# Refining a minibinder against a bacteriophage protein

## The starting design

The target is a bacteriophage protein from Pseudomonadota, and the binder is an 82-residue helical minibinder. Nothing here was measured: the structures, the contacts and every effect on binding are inferred by computation.

Target sequence: MQLDSVDVNVDFNGIVIFAYPDLNGFFDKPIAQRQNILQDFTQTDLGDKIVDAGVVLPIINIDDGSYFVRFFDVEPENSLGREVVFSDSGYVLKVTSELYVADAAVFWDWEEYLGWRKVSVPCGNYAATVQGVKFTDANHQIARVGYDIILNETGKLQPRTATIRADSRIG

Starting binder sequence: MSLEEIAREIFRSPVWRSLLLDPYVVFKAYEEAGRLGDPPPLAERYGGDNSPERRERRRRLYESFLRYADRAIERLLRRRRR

Folding the sequences together gives this model.
Amino acid sequence: MQLDSVDVNVDFNGIVIFAYPDLNGFFDKPIAQRQNILQDFTQTDLGDKIVDAGVVLPIINIDDGSYFVRFFDVEPENSLGREVVFSDSGYVLKVTSELYVADAAVFWDWEEYLGWRKVSVPCGNYAATVQGVKFTDANHQIARVGYDIILNETGKLQPRTATIRADSRIG
Amino acid sequence: MSLEEIAREIFRSPVWRSLLLDPYVVFKAYEEAGRLGDPPPLAERYGGDNSPERRERRRRLYESFLRYADRAIERLLRRRRR
Repeated sequence: MQLDSVDVNVDFNGIVIFAYPDLNGFFDKPIAQRQNILQDFTQTDLGDKIVDAGVVLPIINIDDGSYFVRFFDVEPENSLGREVVFSDSGYVLKVTSELYVADAAVFWDWEEYLGWRKVSVPCGNYAATVQGVKFTDANHQIARVGYDIILNETGKLQPRTATIRADSRIG
Repeated sequence: MSLEEIAREIFRSPVWRSLLLDPYVVFKAYEEAGRLGDPPPLAERYGGDNSPERRERRRRLYESFLRYADRAIERLLRRRRR
């Protein structure tokens, strides 16, 4: 059901879920300390290739703050207080070694492993659905917000059909 | 020339260039970088960390982002004048 869960503090309008050291394979030389790889992603098609390869799954254009990020192998049961604000299918994720969740800022100012949260997801190729989720209390006040990542294992990595431009704000 | 046209010419990545096309993100960057005065605190509903250390971290990140965006736009404008 739930595979793992982490909390992430966001200071740069985004969350990145990424396979590492797989990410290194897309660079001609080791990523340097303090390198701005997000700039590399925006100025060429490198970042698109990385996302299409399932090596990075970005959740960007979100407010700064604290979020849960939960991983499931099947959509969790609806419970009192859990509200799905949006559900976007067509993401892809390929896990060959380790998977991490971090503030998108780690790609803007690279410090290997600093601030990264390791998550336990079995090796495999996944179609992924990203759900923006809020939990409300009995008084309909928001208690927590975050993202549920629903992973469906596939025999081979599927083409990405998700649009990253979508507004991922929960609010 | 619109911001969308500029972004398409400077940034090849449809996935990642959206950061420059979202007016809220650009306004947020100006705000957090201190270009509009002292930034207001993050809203508590997202568990905002408003300590001086975290505020300074956000200021540095967003200022760095704005400098990159400014340089990219300058480069484009110089190229079009040629």

In the modelled complex, the binder's F11, R12 and S13 form a loop running along target residues F41 to T44. Helix 2 follows, with W16 buried among the target's L38, F41, T42, V51, V56 and P58, and L19 resting on I60. Further along, D22 pairs with the target's R169 and K28 with D64. Helix 3 contributes L42 and Y46 near D63 and D64. On helix 4, R54, R57 and R58 face the target's acidic D11, while L61, Y62, F65 and Y68 cover a surface that includes F12 and W108.

Each variant below was built on the running best, and its mutations were carried forward only if it was predicted to bind better.

## S13T, L19D and L42F

This variant changed the binder's S13 in the loop, L19 in helix 2 and L42 in helix 3. Predicted affinity after S13T, L19D and L42F stood far below that of the running best, which was kept. S13 had hydrogen-bonded to the target's D48 and packed on T42; T13 only grazed N61. L19 had rested on I60, whereas D19 found no lasting partner. F42 did widen its packing from D64 to G65, Y67 and V145, but the whole pose moved and the loop contacts of F11 and R12 with T42 disappeared. A charged aspartate probably suits greasy I60 poorly, though the three mutations cannot be separated.

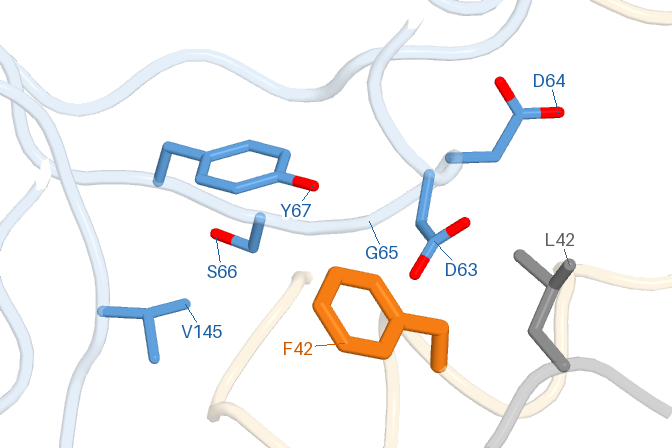
L42F in the binder, with the old side chain gray, the new one orange and the target's residues blue, including D64, G65, Y67 and V145. The close-ups each come from a single predicted structure, whose polar contacts are dashed; the description keeps to bonds found in a majority of the models.

## P39L and F65L

P39 lies in a loop and F65 on helix 4 of the binder. Due to P39L and F65L, the interaction was predicted to be reinforced, by a plain margin, and both mutations entered the running best. Residue 39 touched nothing on the target before or after. L65 kept the packing of F65 on the target's F12 and W108, as one might expect when one hydrophobic side chain replaces another. Elsewhere, L19 gained packing on A104 and a hydrogen bond from its backbone to N13, while R58 lost its salt bridge with D11 and Y62 its bond to the N13 side chain. With gains and losses so mixed, the contacts do not fully explain the improvement.

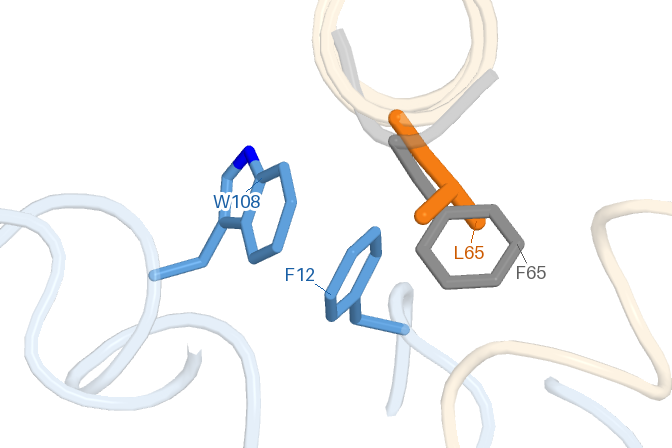
F65L in the binder, drawn with the target's F12 and W108.

## F11Y, W16K and L19H

Here the mutations fell on loop residue F11 and on W16 and L19 of helix 2. Predicted engagement of the target by the F11Y, W16K and L19H variant waned severely, and the running best stood. W16 had filled a largely hydrophobic pocket formed by the target's V16, L38, F41, V51, V56 and P58, and L19 had packed on L38, I60 and A104; F11 had made only light contact with T42. The model could not place the variant reliably, so its new contacts cannot be read. A likely contributor is the positive charge of lysine, which is ill suited to a pocket that held an aromatic ring.

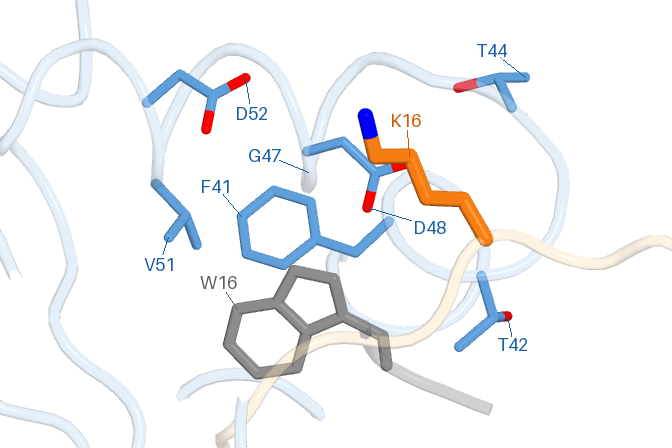
W16K in the binder, with the variant laid onto the earlier design's pose, near the target's F41, T42, G47 and V51.

## P23D and R58H

P23 sits on helix 2 and R58 on helix 4. P23D and R58H in the binder, when compared with the running best, were predicted to produce much looser binding, so neither was retained. P23 had packed on the target's N13, which D23 only brushed. R58 had packed on D11 and D64 and formed a salt bridge with D64; H58 kept the D11 packing and a hydrogen bond to D64. L19 also lost its touch on A104, and Y46 its hydrogen bond to D63. Histidine carries positive charge less dependably than arginine, which may matter between two aspartates, but P23D could share the blame.

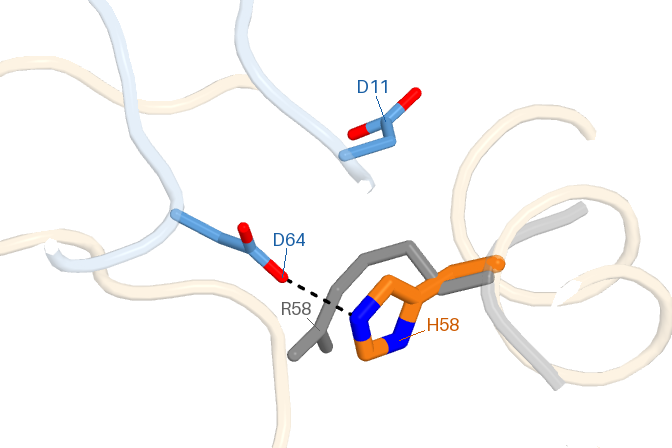
R58H in the binder, drawn with the target's D11 and D64.

## F11M and Y62Q

This variant altered F11 in the loop and Y62 on helix 4. Predicted affinity after F11M and Y62Q stood below that of the running best, which remained in place. M11 packed more steadily on the target's T42 than F11 had. Y62, however, had packed on F12 and hydrogen-bonded to D64 and to the backbone of N13, and Q62 retained only a faint touch on D64. Y46 also gave up its contacts with D63 and S66, although R58 regained a salt bridge with D11. Glutamine has no aromatic ring to cover F12, which probably contributed.

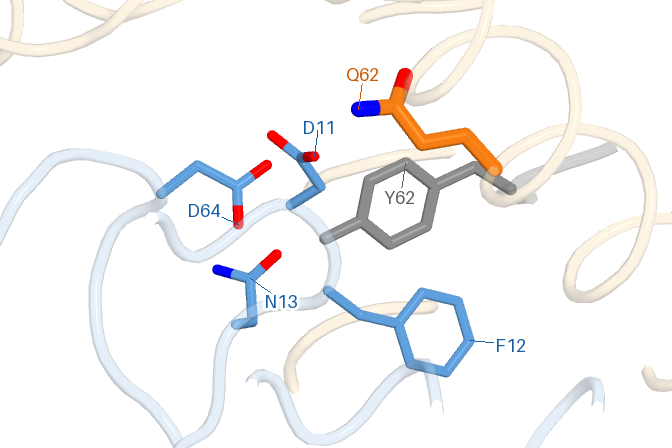
Y62Q in the binder, drawn with the target's D11, F12, N13 and D64.

## R12V, L19Y and G47S

The binder positions were R12 in the loop, L19 in helix 2 and G47 in a loop after helix 3. Due to R12V, L19Y and G47S, the interaction was predicted to be undermined, and the running best was unchanged. V12 kept the backbone pairing with the target's T42 and added packing on Q43, while S47, like G47, barely met S66. Y19 still covered N13, L38 and I60 and reached F12, but gave up A104 and the backbone bond to N13. Y46 lost D63 as well. The polar hydroxyl of tyrosine may be unwelcome near this hydrophobic patch, but the contacts leave the cause open.

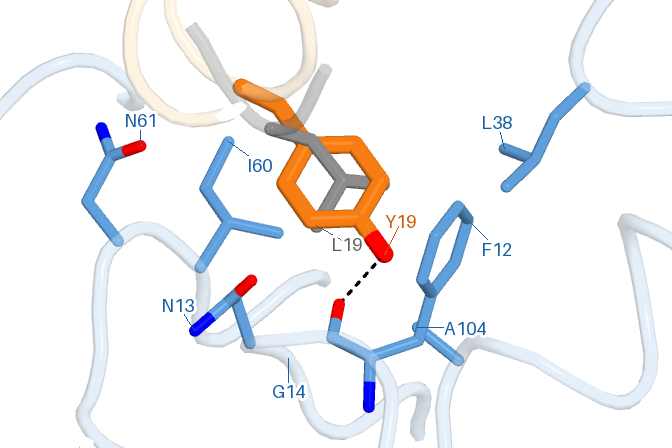
L19Y in the binder, drawn with the target's F12, N13, L38, I60 and A104.

## L19T, D22Y and R57D

L19 and D22 lie on helix 2, and R57 on helix 4. Predicted engagement of the target by the L19T, D22Y and R57D variant waned heavily, leaving the running best as it was. T19 kept L38 and I60 but lost N13 and A104. Y22 actually gained packing on the target's N13, N61 and R169. R57 had formed salt bridges with D11 and D103; D57 paired with the target's R34 instead. Placing a negative charge where arginine had faced two aspartates is a plausible cause, though the loss at position 19 may also count.

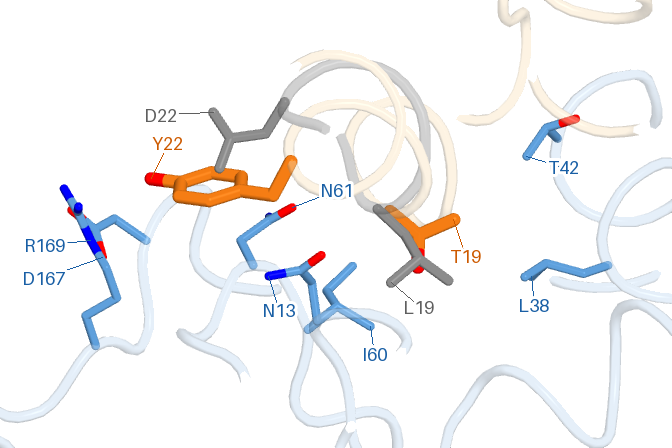
L19T and D22Y in the binder, drawn with the target's N13, L38, I60, N61 and R169.

## I10T and L61V

I10 belongs to helix 1 and L61 to helix 4. I10T and L61V in the binder, when compared with the running best, were predicted to produce much looser binding, and neither was kept. I10 had only skimmed the target's T42 and Q43, while L61 had packed on D11, F12 and A105. The variant settled into no trustworthy pose, so its contacts are unknown. Valine is smaller than leucine and may have filled the space by F12 and A105 less well, but I10T could equally have contributed.

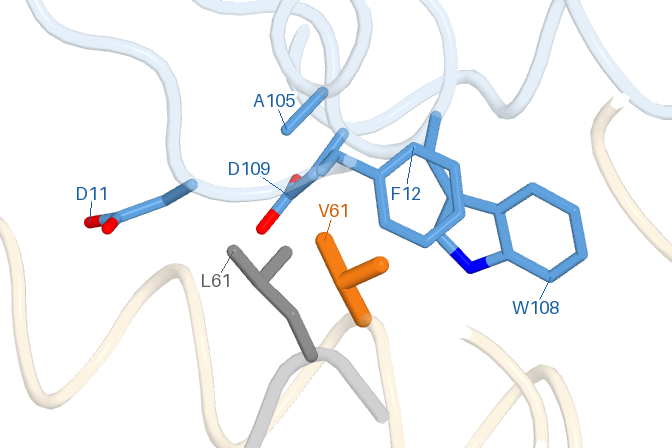
L61V in the binder, drawn with the target's D11, F12, A105 and W108.

## R57Q and S64G

Both positions are on helix 4. Predicted affinity after R57Q and S64G stood far below that of the running best, which carried on unaltered. R57 had bridged the target's D11 and D103, and S64 had hydrogen-bonded to W108. The model gave no dependable placement for the variant. Glutamine is close to arginine in reach but has no charge to offer the two aspartates, which is a reasonable partial explanation; the share due to S64G is unknown.

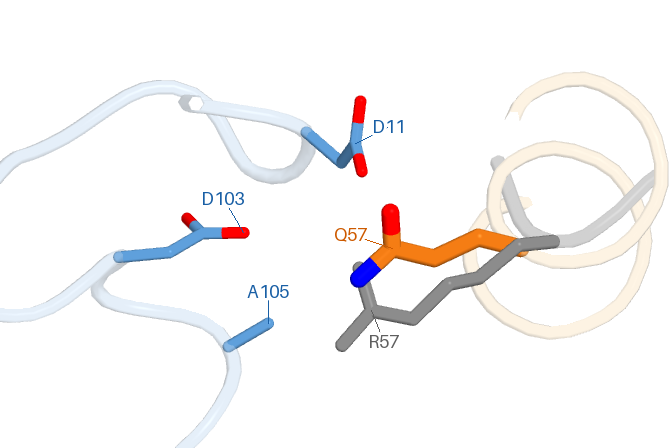
R57Q in the binder, with the variant laid onto the earlier design's pose, near the target's D11, D103 and A105.

## S13K, Y46I and R54L

These mutations touched the loop (S13), helix 3 (Y46) and helix 4 (R54). Due to S13K, Y46I and R54L, the interaction was predicted to be badly undermined, and the running best held. S13 had bonded to the target's D48 and paired with T42 through its backbone. Y46 had hydrogen-bonded to D63 and packed on Y67 and V145, and R54 had formed a salt bridge with D11. No reliable pose emerged for the replacement residues. Isoleucine and leucine cannot supply the polar or charged groups lost from helices 3 and 4, which probably hurt, but no single mutation can be held responsible.

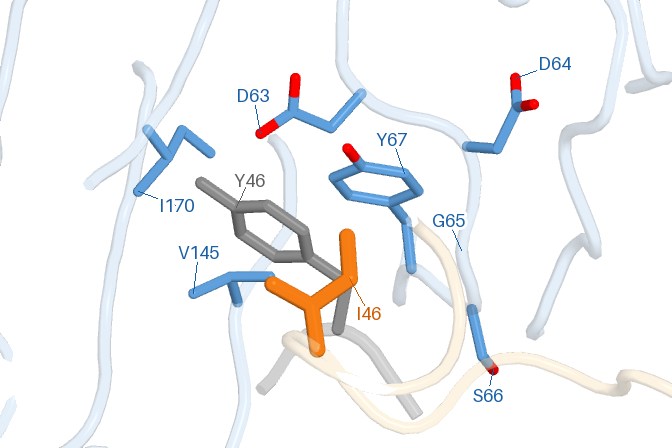
Y46I in the binder, drawn with the target's D63, S66, Y67 and V145.

## P14A, L19F and V26R

All three positions are on helix 2. Predicted engagement of the target by the P14A, L19F and V26R variant intensified, clearly though not dramatically, and all three mutations joined the running best. A14 gained a hydrogen bond from its backbone to the target's D48, which P14 had only grazed. F19 held on to N13, L38, I60 and A104 and added F12. V26 had touched nothing, whereas R26 formed a salt bridge with D63, despite lying close to the like-charged R169. The larger hydrophobic surface of phenylalanine probably suits the patch under position 19, though the three contributions cannot be divided.

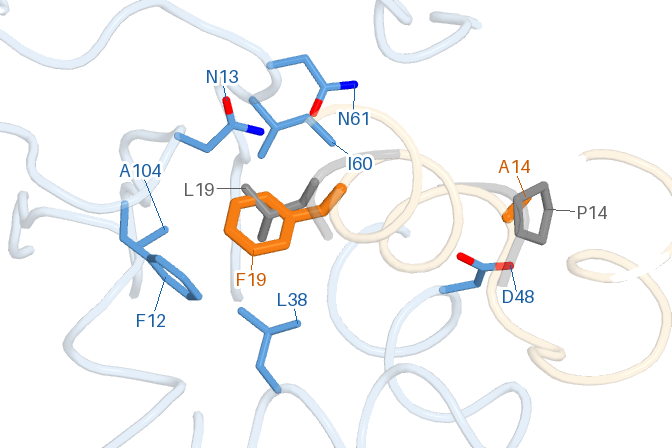
L19F and P14A in the binder, drawn with the target's F12, L38, D48, I60 and A104.

## F27Y and P40S

F27 is on helix 2 and P40 in a loop. F27Y and P40S in the binder, when compared with the running best, were predicted to produce equivalent binding, so the running best was not replaced. Neither residue had a steady contact with the target before or after the change. V15 lost its packing on P58 and W16 its packing on F107, without visible cost in the prediction. The result is what one would expect of positions outside the interface.

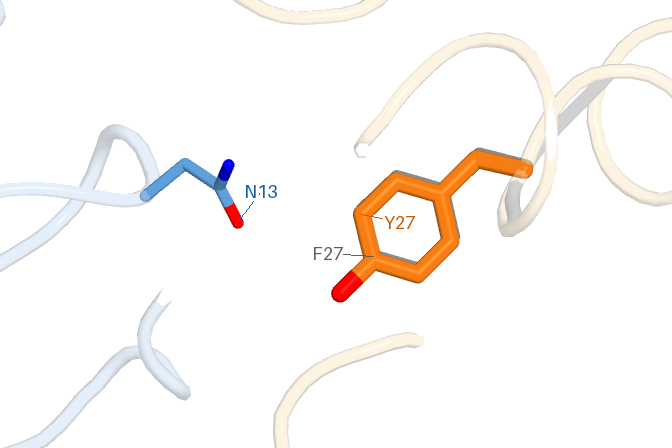
F27Y in the binder, drawn with the target's N13.

## R57A, L65T and Y68F

The three mutations lined helix 4. Predicted affinity after R57A, L65T and Y68F stood far below that of the running best, which was retained. A57 lost the salt bridge with the target's D11. T65 merely grazed F12 and W108, on which L65 had packed. F68 kept its packing on Q39 and W108 but lost the hydrogen bonds to T42 and Q43. R26 also let go of D63. Threonine is smaller and more polar than leucine, a likely handicap beside two aromatic residues, but three contacts weakened together.

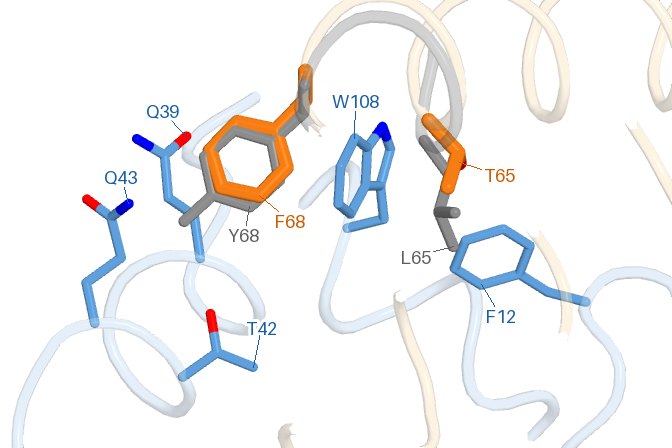
Y68F and L65T in the binder, drawn with the target's F12, Q39, T42, Q43 and W108.

## S13A and R54L

S13 lies in the loop and R54 on helix 4. Due to S13A and R54L, the interaction was predicted to be severely undermined, and the running best went on unchanged. S13 had hydrogen-bonded to the target's D48 and paired with T44 through its backbone, while R54 had formed a salt bridge with D11. The variant's pose was too uncertain to interpret. Each mutation removed a polar or charged group that had faced an aspartate, which may account for the loss.

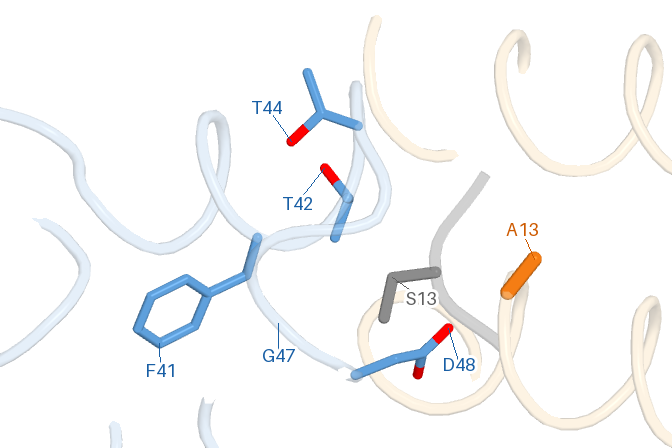
S13A in the binder, drawn with the target's F41, T42, T44 and D48.

## L42F, Y62F and L65I

L42 is on helix 3, and Y62 and L65 are on helix 4. Predicted engagement of the target by the L42F, Y62F and L65I variant waned severely, and none of the three was adopted. F42 moved its packing from D63 to D64, and I65 still covered F12 and W108. F62 stayed packed on F12 and N13 but lost the hydrogen bonds to D64 and to the backbone of N13. W16 also lost T42 and F107. The missing tyrosine hydroxyl is the clearest local deficit, though it need not be the whole cause.

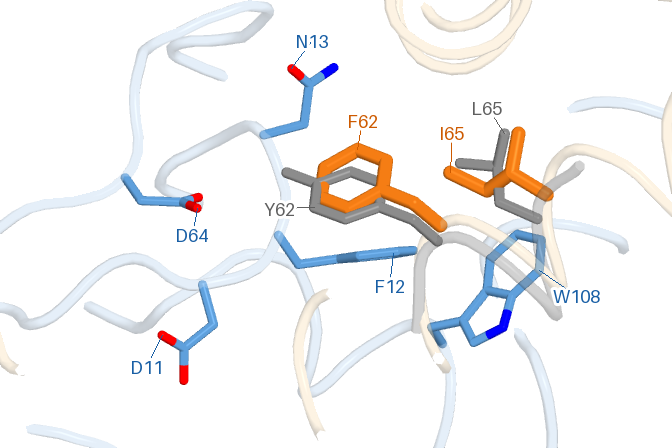
Y62F and L65I in the binder, drawn with the target's F12, N13, D64 and W108.

## R12A and R58L

This pair joined loop residue R12 with R58 on helix 4. R12A and R58L in the binder, when compared with the running best, were predicted to produce much looser binding, and the running best stayed. A12 preserved the backbone pairing with the target's T42 and the packing on T44, losing only Q43. L58 still packed on D11 but gave up the salt bridge there and the packing on D64. S13 also lost its backbone pairing with T44. Leucine cannot balance the charge of D11, a probable factor, although R12A was not tested alone.

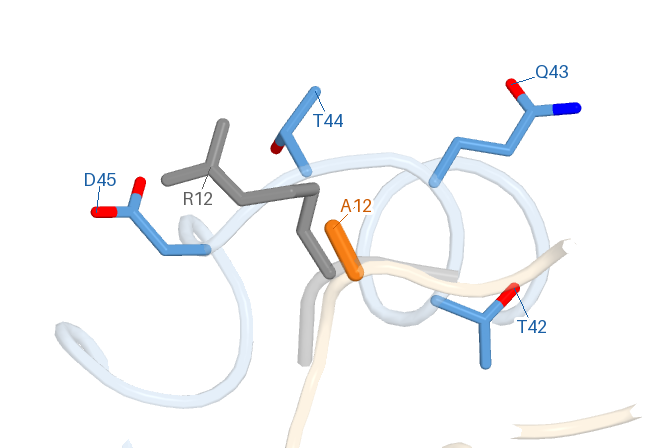
R12A in the binder, drawn with the target's T42, Q43 and T44.

## S13T, S18Y and Y62F

The positions were S13 in the loop, S18 on helix 2 and Y62 on helix 4. Predicted affinity after S13T, S18Y and Y62F stood far below that of the running best, which was left intact. T13 packed on the target's F41 but lost the bonds to T44 and D48. S18 had hydrogen-bonded to N61 through both side chain and backbone; Y18 packed on A166 instead. F62 kept F12 and lost its links to N13 and D64. Three sets of polar contacts went at once, which plausibly explains the size of the drop without ranking the mutations.

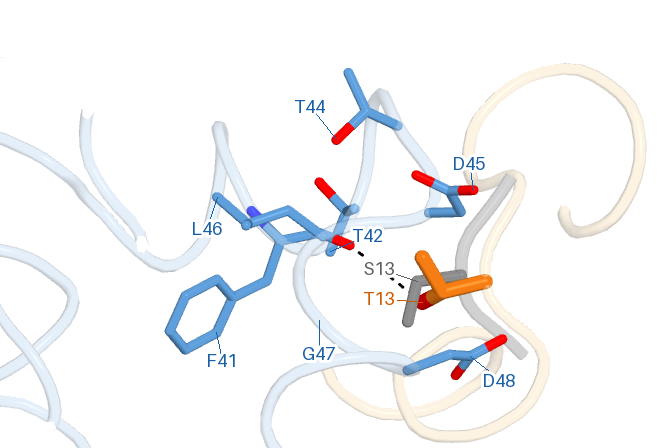
S13T in the binder, drawn with the target's F41, T42, T44 and D48.

## R45K and R57D

R45 sits on helix 3 and R57 on helix 4. Due to R45K and R57D, the interaction was predicted to be strongly undermined, and the running best was not displaced. R45 had hydrogen-bonded to the backbone of the target's G171. K45 turned to D109 and formed a salt bridge with E111, while D57 swapped D11 for the target's R34. The pose shifted as a whole, and S13 lost T44. Repulsion between D57 and the acidic D11 may have helped drive this, but R45K was changed at the same time.

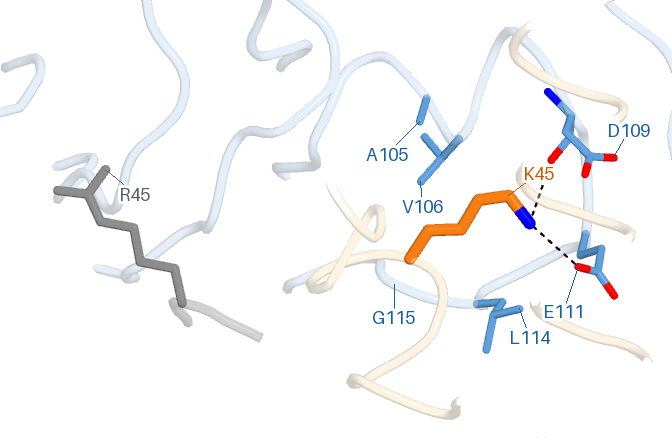
R45K in the binder, with the old binder laid onto the new pose, near the target's D109 and E111.

## The final design

The overall best was the variant that added P14A, L19F and V26R to P39L and F65L. It was predicted to bind far better than the starting design, and its modelled interface was confident.

Final binder sequence: MSLEEIAREIFRSAVWRSFLLDPYVRFKAYEEAGRLGDLPPLAERYGGDNSPERRERRRRLYESLLRYADRAIERLLRRRRR

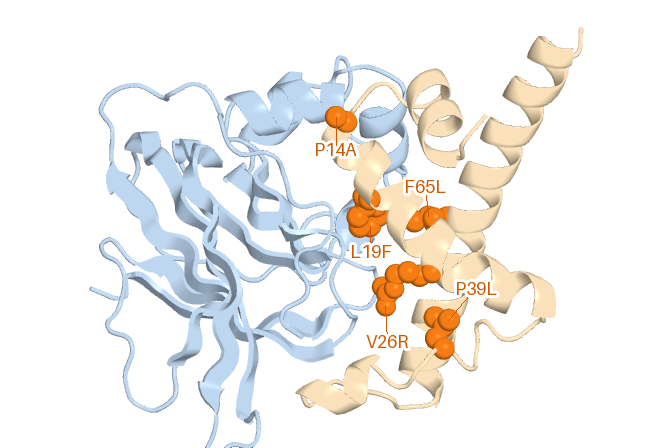
The whole final complex, with the target pale blue, the binder pale orange, and the side chains that differ from the start shown as orange spheres.

## What this target wants from a binder

The predictions favor a hydrophobic core on helix 2. An aromatic W16 fills the target's pocket around L38, F41, V51 and P58, and position 19 wants a large, nonpolar side chain over L38, I60 and A104. Phenylalanine appeared there in an improved variant, while every variant with aspartate, histidine, tyrosine or threonine fell short, always alongside other mutations.

They also favor positive charge on helix 4 facing D11. Every variant that replaced R54, R57 or R58 was predicted to be weaker, whether the newcomer was neutral, acidic or histidine, though none of these mutations was tried alone. Nearby, Y62 appears to need both its ring and its hydroxyl, and position 65 suits leucine against F12 and W108.

In the loop, a small polar S13 looks best left alone: threonine, lysine and alanine all featured in much weaker variants. An arginine at position 26 can reach D63, though its own contribution remains unproven. Positions 27 and 40 seem tolerant, since changing both left predicted binding level.

What to avoid, then, is charge or polarity in the helix 2 core, acidic or neutral side chains opposite D11, and trading away the hydrogen bonds to D48, N13 and D64. Because nearly all of these lessons come from combined mutations, testing them singly would be the natural next step.